# Shaping a minibinder against an Acb2/Tad1 hairpin protein

The starting design is a 93-residue minibinder that lays its first two helices against a helical face of its target, a bacterial Acb2/Tad1 hairpin domain-containing protein. All structures and binding outcomes here come from computation, not measurement.

Target sequence: MRCTVPKFPQGSIEELENRFLHHAPKKDQAQRYERNRAHALTLAARLVDHCPPSRELSLALTKLEEVVFWANAAIARNE

Starting design: MSKALLRALRIHRRNVRRYLREGDAGKLEGSVEALIELLENIAEKTDSPELAEKIREAVRELTSLLSEDDPDVRRISSIVDDIADLIFEEAAQ

Modelled complex:
């Protein structure tokens, strides 16, 4: 099994900039960010509709927010 | 039908109208894709078989239009407005 080599060395200036600075959208990225958010909203509404209010539902919605954040970061940092 | 589904419908329709006005077909199409899934959820939850069938008809037409190489975004937006109005009217009764 071969591990993927990181795009930038850990702790390098390039790695820090890639992780913590703004990425202006390129090509169709803005549309894909919005598409990811739109589908997450639909899923969130379904979860609220089908699940009783609870600590577990709150956690699920928080994790769904994180899913969108990481999906869009994957696009922004690697394209 | 829950308030969460209706609020999501209002948000998606608002976004479709905004993206049509802005001329951003890519964002419009993405909002409609997510809206199609929402409409299917609403059709599942409604107690009106007539509304459910109208929703499924709208979903079929929207899906067909989105599959075209150059989707007719004005027609798509019109279908979204019409079906959202029917859903909001049913919920208000």
């Amino acid at each position: 099994m071969r591990c993927t080599v990181p795009k930038f060395p850990q702790g390098s200036i390039e790695e820090l900039e890639n992780r913590f600075l703004h990425h202006a959208p390129k090509k169709d990225q803005a549309q894909r960010y919005e598409r990811n958010r739109a589908h997450a909203l639909t899923l969130a509404a379904r979860l609220v509709d089908h699940c009783p209010p609870s600590r577990e539902l709150s956690l699920a919605l928080t994790k769904l927010e994180e899913v969108v954040f990481w999906a869009n970061a994957a696009i922004a940092r690697n394209e | 039908m829950s308030k969460a589904l209706l609020r999501a419908l209002r948000i998606h329709r608002r976004n479709v109208r905004r993206y049509l006005r802005e001329g951003d077909a890519g964002k419009l199409e993405g909002s409609v894709e997510a809206l199609i899934e929402l409409l299917e959820n609403i059709a599942e939850k409604t107690d009106s078989p007539e509304l459910a069938e109208k929703i499924r008809e709208a979903v079929r037409e929207l899906t067909s239009l989105l599959s075209e190489d150059d989707p007719d975004v004005r027609r798509i937006s019109s279908i979204v407005d019409d079906i959202a109005d029917l859903i909001f009217e049913e919920a208000a009764q």

The binder's first helix packs along the target's Ala38, Leu41, Ala45 and Val48. Its second brings charged partners: Glu33 for the target's Arg35, Glu44 for Arg46 and Lys45 for Asp49. Each variant makes substitutions in the binder and is compared with the working design, the best so far.

## 1. Positions 33 and 41

What happens on changing glutamate 33 to phenylalanine and asparagine 41 to leucine, both in the second helix?

Prediction: The modelled interaction gets weaker, and no reliable pose emerges. Glu33 forms a salt bridge with the target's Arg35, and Asn41 hydrogen-bonds to its Arg46. Hydrophobic replacements can supply neither interaction, which may explain the loss.

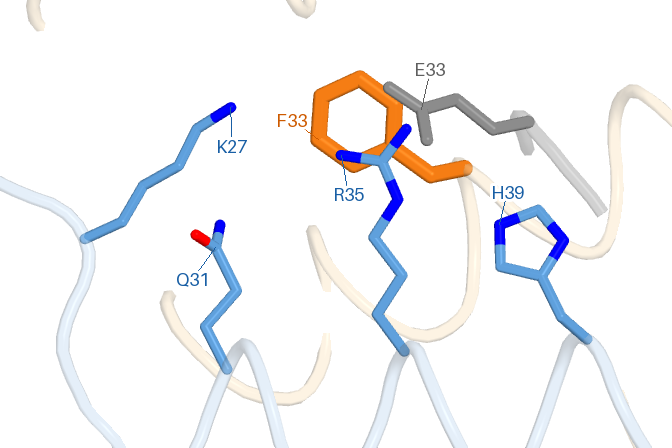
Glutamate 33 to phenylalanine near the target's Gln31, Arg35 and His39, with the old side chain gray, the new one orange and target residues blue. Each close-up shows one of several predicted models, with close polar atoms joined by dashes; the description keeps to bonds found in a majority of the models.

## 2. Positions 24 and 38

How does the binder respond to aspartate 24 to tyrosine and leucine 38 to phenylalanine?

Prediction: This is a far poorer predicted binder, with no dependable placement. Asp24, in a loop, hydrogen-bonds to the target's Gln31, while Leu38 in the second helix only grazes its Thr42. Either aromatic ring could be too bulky.

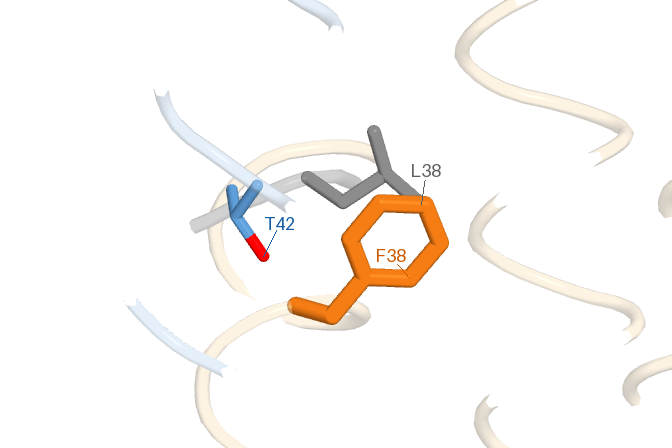
Leucine 38 to phenylalanine beside the target's Thr42.

## 3. Positions 5, 27 and 37

What follows from leucine 5 to aspartate, lysine 27 to proline and glutamate 37 to glutamine?

Prediction: The predicted effect is strongly negative, and the pose is uncertain. Leu5 rests on the target's Ala45 and Asp49, so an aspartate there risks charge repulsion. Proline would also remove the long chain that Lys27 lays across the target's Ala30, Gln31 and Glu34. Glu37 has little contact to lose.

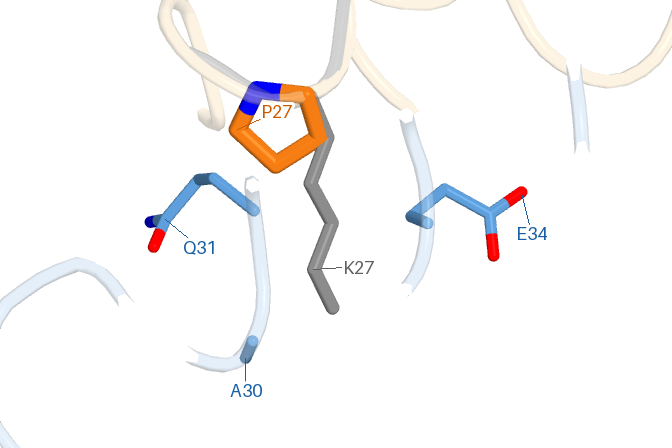
Lysine 27 to proline near the target's Ala30, Gln31 and Glu34, with the variant overlaid on the earlier pose.

## 4. Positions 31 and 41

What do serine 31 to threonine and asparagine 41 to serine do in the second helix?

Prediction: The modelled interaction gets stronger, and this variant becomes the working design. Thr31, like the serine, just brushes the target's Ala38. Ser41 keeps the hydrogen bond to the target's Arg46 but no longer packs against it, and the binder's Glu44 loses its salt bridge to that arginine. A small polar residue seems sufficient at 41, though these contacts do not explain the gain.

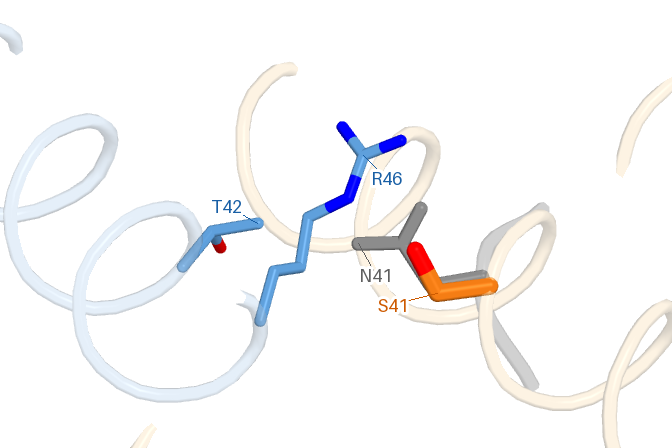
Asparagine 41 to serine beside the target's Thr42 and Arg46.

## 5. Positions 2 and 12

What comes of serine 2 to arginine, at the binder's tip, with histidine 12 to tyrosine in the first helix?

Prediction: The variant is a much poorer predicted binder. Arg2 trades a hydrogen bond for a salt bridge with the target's Asp49. Tyr12 keeps histidine's contacts with the target's Ala38, Leu41 and Thr42 and adds hydrogen bonds to the backbone. These apparently favorable contacts leave the decline unexplained.

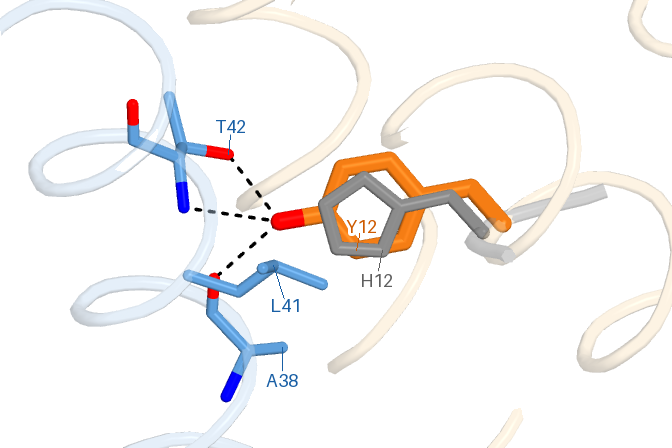
Histidine 12 to tyrosine among the target's Ala38, Leu41 and Thr42.

## 6. Positions 4 and 5

How does the first helix take alanine 4 to histidine and leucine 5 to tyrosine?

Prediction: The predicted effect is negative. Tyr5 keeps leucine's packing, reaches the target's Arg46 and hydrogen-bonds to its Asp49 and His50. His4, however, touches only the target's Val48, whereas alanine also meets Ala45, and the binder's Ser2 stops packing on Asp49. Position 4 may have little room for a ring.

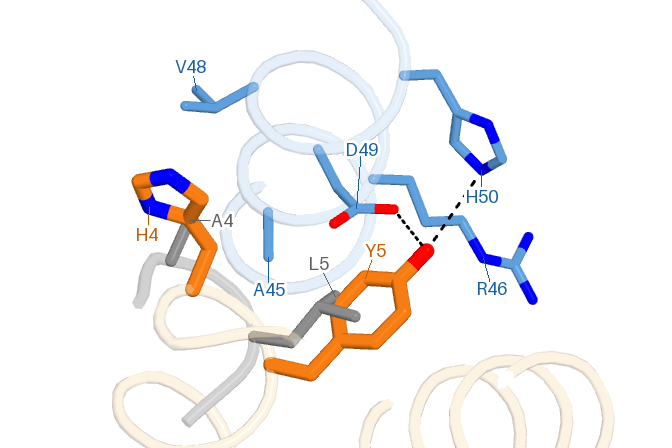
Leucine 5 to tyrosine and alanine 4 to histidine near the target's Ala45, Arg46, Val48, Asp49 and His50.

## 7. Positions 33, 35 and 37

What results from glutamate 33 to arginine, leucine 35 to valine and glutamate 37 to arginine?

Prediction: The modelled interaction gets much weaker, leaving no trustworthy pose. In the working design, Glu33 pairs with the target's Arg35, Glu37 hydrogen-bonds to its His39, and Leu35 hardly meets it. Reversing both charges beside an arginine-bearing surface probably introduces repulsion.

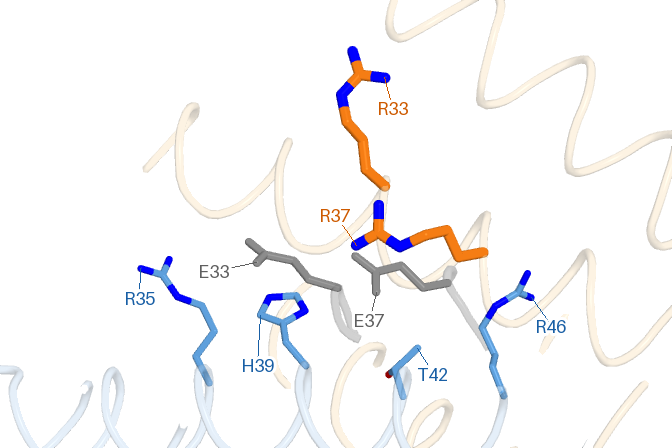
Glutamate 37 to arginine and glutamate 33 to arginine near the target's Arg35, His39, Thr42 and Arg46.

## 8. Positions 5 and 38

Where do leucine 5 to methionine and leucine 38 to arginine lead?

Prediction: They give a far poorer predicted binder that cannot be placed with confidence. Methionine is a mild change for the residue covering the target's Ala45 and Asp49. Arginine is more drastic, putting a long charged chain where Leu38 skims the target's Thr42 and Ala45, so it is the likelier cause.

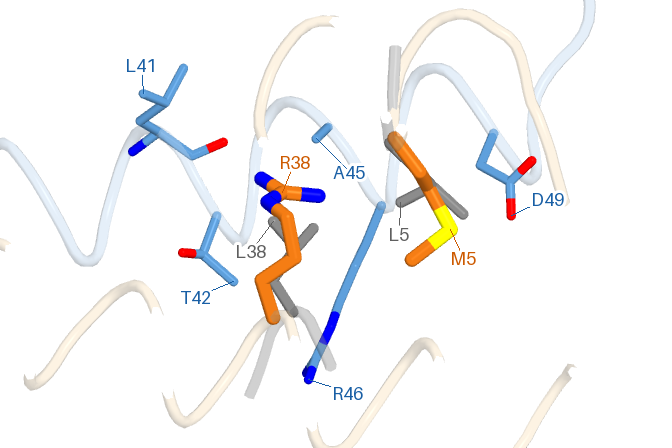
Leucine 5 to methionine and leucine 38 to arginine near the target's Leu41, Thr42, Ala45, Arg46 and Asp49.

## 9. Positions 12 and 34

What is the effect of histidine 12 to phenylalanine with alanine 34 to glycine, one in each contacting helix?

Prediction: The predicted effect is positive, and the working design adopts both substitutions. Phe12 gives up the hydrogen bond to the target's Thr42 but still covers its nonpolar Ala38 and Leu41. Gly34 loses alanine's packing on the target's Ala38 and His39 while keeping the backbone hydrogen bond to Thr42.

Elsewhere, the binder's Ala8 now meets the target's Leu41, and its Thr31 packs against and hydrogen-bonds to the target's Glu34. The binder's Asp24 and Lys27 let go of Gln31. Perhaps the pair lets the helices settle more snugly, but neither substitution is tested alone.

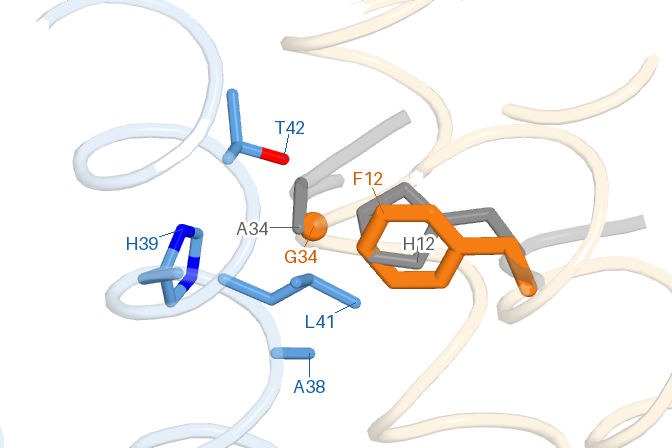
Histidine 12 to phenylalanine and alanine 34 to glycine near the target's Ala38, His39, Leu41 and Thr42.

## 10. Positions 19 and 38

How do tyrosine 19 to phenylalanine and leucine 38 to methionine play out?

Prediction: The modelled interaction gets far weaker. Phe19, in the first helix, still lies against the target's Glu34 but lacks the hydroxyl that hydrogen-bonds to it, and the binder's Thr31 stops packing there. Met38 touches the target's Thr42 as leucine does, and the binder's Lys45 gains a hydrogen bond to His50. The missing hydroxyl is a plausible cause, although methionine may contribute.

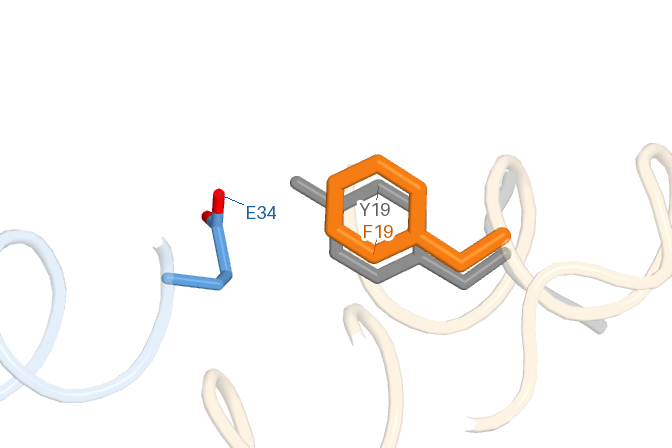
Tyrosine 19 to phenylalanine beside the target's Glu34.

## 11. Positions 5, 37 and 82

What happens with leucine 5 to tyrosine, glutamate 37 to proline and aspartate 82 to serine?

Prediction: This is a better predicted binder, and all three substitutions enter the working design. Tyr5 spreads over the target's Ala45, Arg46 and Asp49, where leucine by now touches only Ala45. Pro37 drops glutamate's contacts with the target's His39, stays against Thr42 and gains a backbone hydrogen bond to Arg46. The binder's Glu33 adds a hydrogen bond to Gln31, while its Ser2 stops packing on Asp49. Position 82, in the fourth helix, has no lasting target contact either way.

Broader packing by Tyr5 may help, but it also appears in the poorer variant 6, so its context seems to matter.

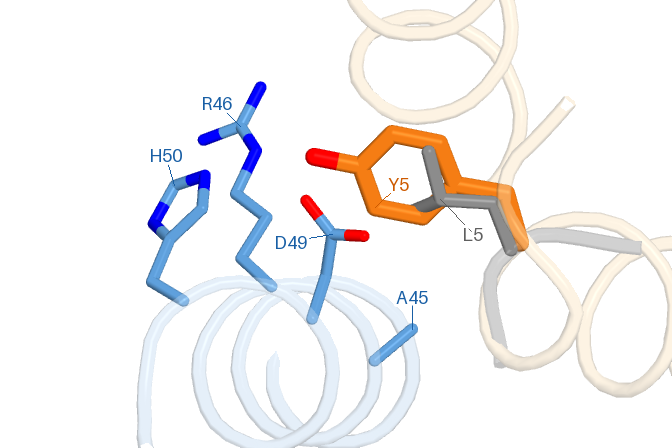
Leucine 5 to tyrosine near the target's Ala45, Arg46, Asp49 and His50.

## 12. Positions 15, 26 and 33

What do asparagine 15 to proline, glycine 26 to serine and glutamate 33 to asparagine bring?

Prediction: The predicted effect is heavily negative, with no settled pose. Asn15 and Gly26 scarcely reach the target, but a proline at 15 could kink the first helix. Neutral Asn33 also cannot replace the salt bridge to the target's Arg35.

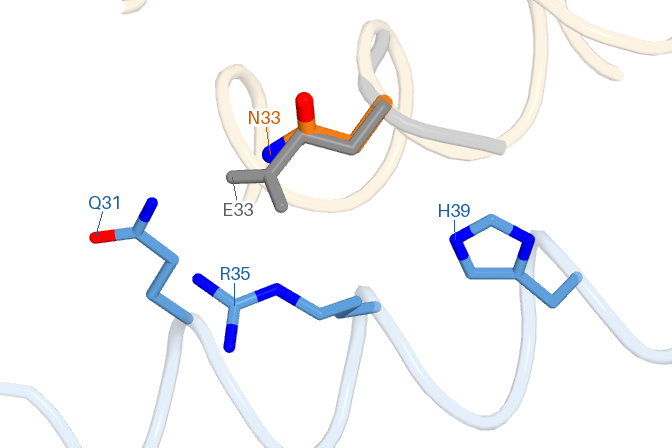
Glutamate 33 to asparagine near the target's Gln31, Arg35 and His39, with the variant overlaid on the earlier pose.

## 13. Positions 33, 34 and 38

How does the second helix handle glutamate 33 to aspartate, glycine 34 to tyrosine and leucine 38 to valine?

Prediction: The modelled interaction gets much weaker, and the binder shifts to a different pose. Asp33 holds no steady contact, and Val38 leaves the target's Thr42 to graze Leu41. Tyr34 lands on another patch, including the target's Val48, Pro53, Leu57 and Leu61. Its ring probably cannot fit where the glycine backbone approaches Thr42.

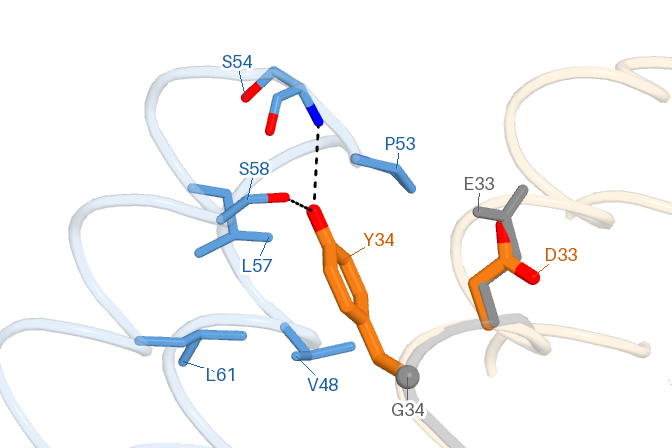
Glycine 34 to tyrosine and glutamate 33 to aspartate, with the target's Val48, Pro53, Ser54, Leu57, Ser58 and Leu61 drawn and the old binder overlaid on the new pose.

## 14. Positions 15 and 38

What follows from asparagine 15 to histidine and leucine 38 to isoleucine?

Prediction: The result is a far poorer predicted binder. His15 still only brushes the target's Glu34, and Ile38 still packs on its Thr42. The binder's Ala8 and Lys27 lose their packing on the target's Leu41 and Ala30, respectively, while its Glu29 gains a hydrogen bond to Gln31. Altered helix seating is possible, but such small changes hardly explain so large a drop.

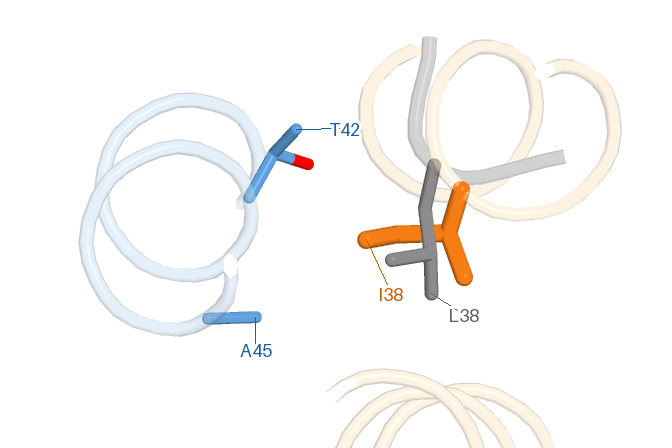
Leucine 38 to isoleucine beside the target's Thr42 and Ala45.

## 15. Positions 33 and 34

What comes of glutamate 33 to serine alongside glycine 34 to leucine?

Prediction: The predicted effect is sharply negative, and no convincing pose remains. Serine cannot form a salt bridge with the target's Arg35, and leucine likely crowds the binder's backbone hydrogen bond to Thr42.

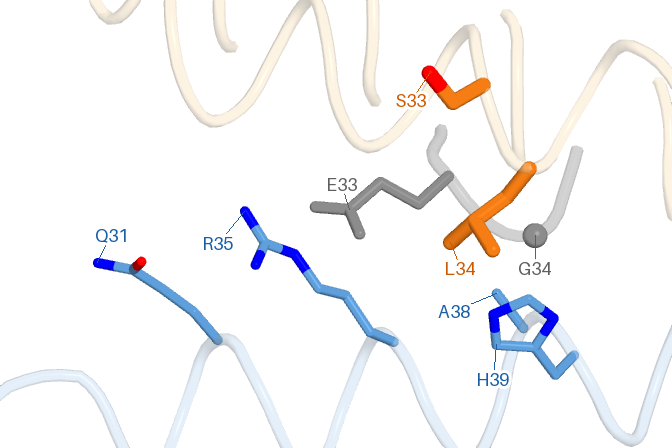
Glycine 34 to leucine and glutamate 33 to serine near the target's Gln31, Arg35, Ala38 and His39.

## 16. Positions 15, 19 and 33

How do asparagine 15 to histidine, tyrosine 19 to tryptophan and glutamate 33 to lysine fare together?

Prediction: The modelled interaction gets far weaker, with the placement unresolved. Positions 15 and 19 both grow beside the target's Glu34, and tryptophan lacks the hydroxyl that tyrosine offers it. Lys33 would also put a positive charge where glutamate pairs with the target's Arg35. Any of these could contribute.

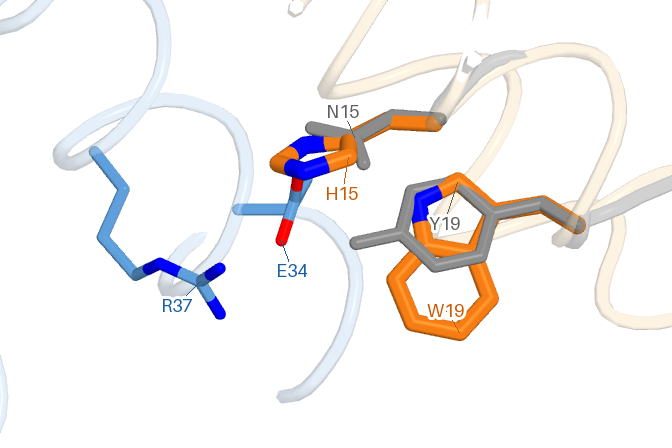
Asparagine 15 to histidine and tyrosine 19 to tryptophan near the target's Glu34 and Arg37, with the variant overlaid on the earlier pose.

## What the predictions favor

The best design is variant 11, a far better predicted binder than the start, with a confidently modelled interface. It carries Tyr5, Phe12, Thr31, Gly34, Pro37, Ser41 and Ser82.

Final design: MSKAYLRALRIFRRNVRRYLREGDAGKLEGTVEGLIPLLESIAEKTDSPELAEKIREAVRELTSLLSEDDPDVRRISSIVDSIADLIFEEAAQ

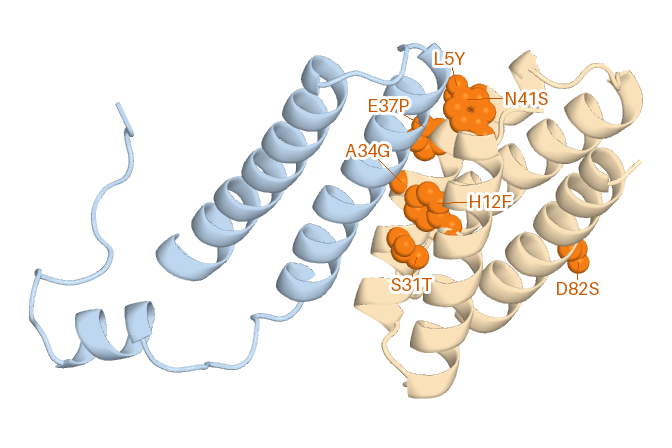
The whole final complex, with the target pale blue, the binder pale orange and side chains that differ from the start as orange spheres.

Because substitutions always come in groups, the preferences at single positions are inferences. Along the binder's first helix, the predictions favor small Ala4 against the target's Ala45 and Val48, with Tyr5 spanning Ala45, Arg46 and Asp49. Nonpolar Ala8, Ile11 and Phe12 cover the target's Leu41.

Opposite the target's Thr42, they favor a compact second helix, with Gly34 offering its backbone and Pro37 and Leu38 packing alongside. Around this center, the target's charged residues each take a partner: the hydroxyls of Tyr19 and Thr31 for Glu34, Glu33 for Arg35, Ser41 for Arg46, and Ser2 and Lys45 for Asp49.

The predictions argue against bulk at binder position 34, positive charge facing the target's Arg35 and loss of the Tyr19 hydroxyl. They also favor leaving Glu33 and Leu38 alone, since every variant replacing either, even conservatively, is a poorer predicted binder.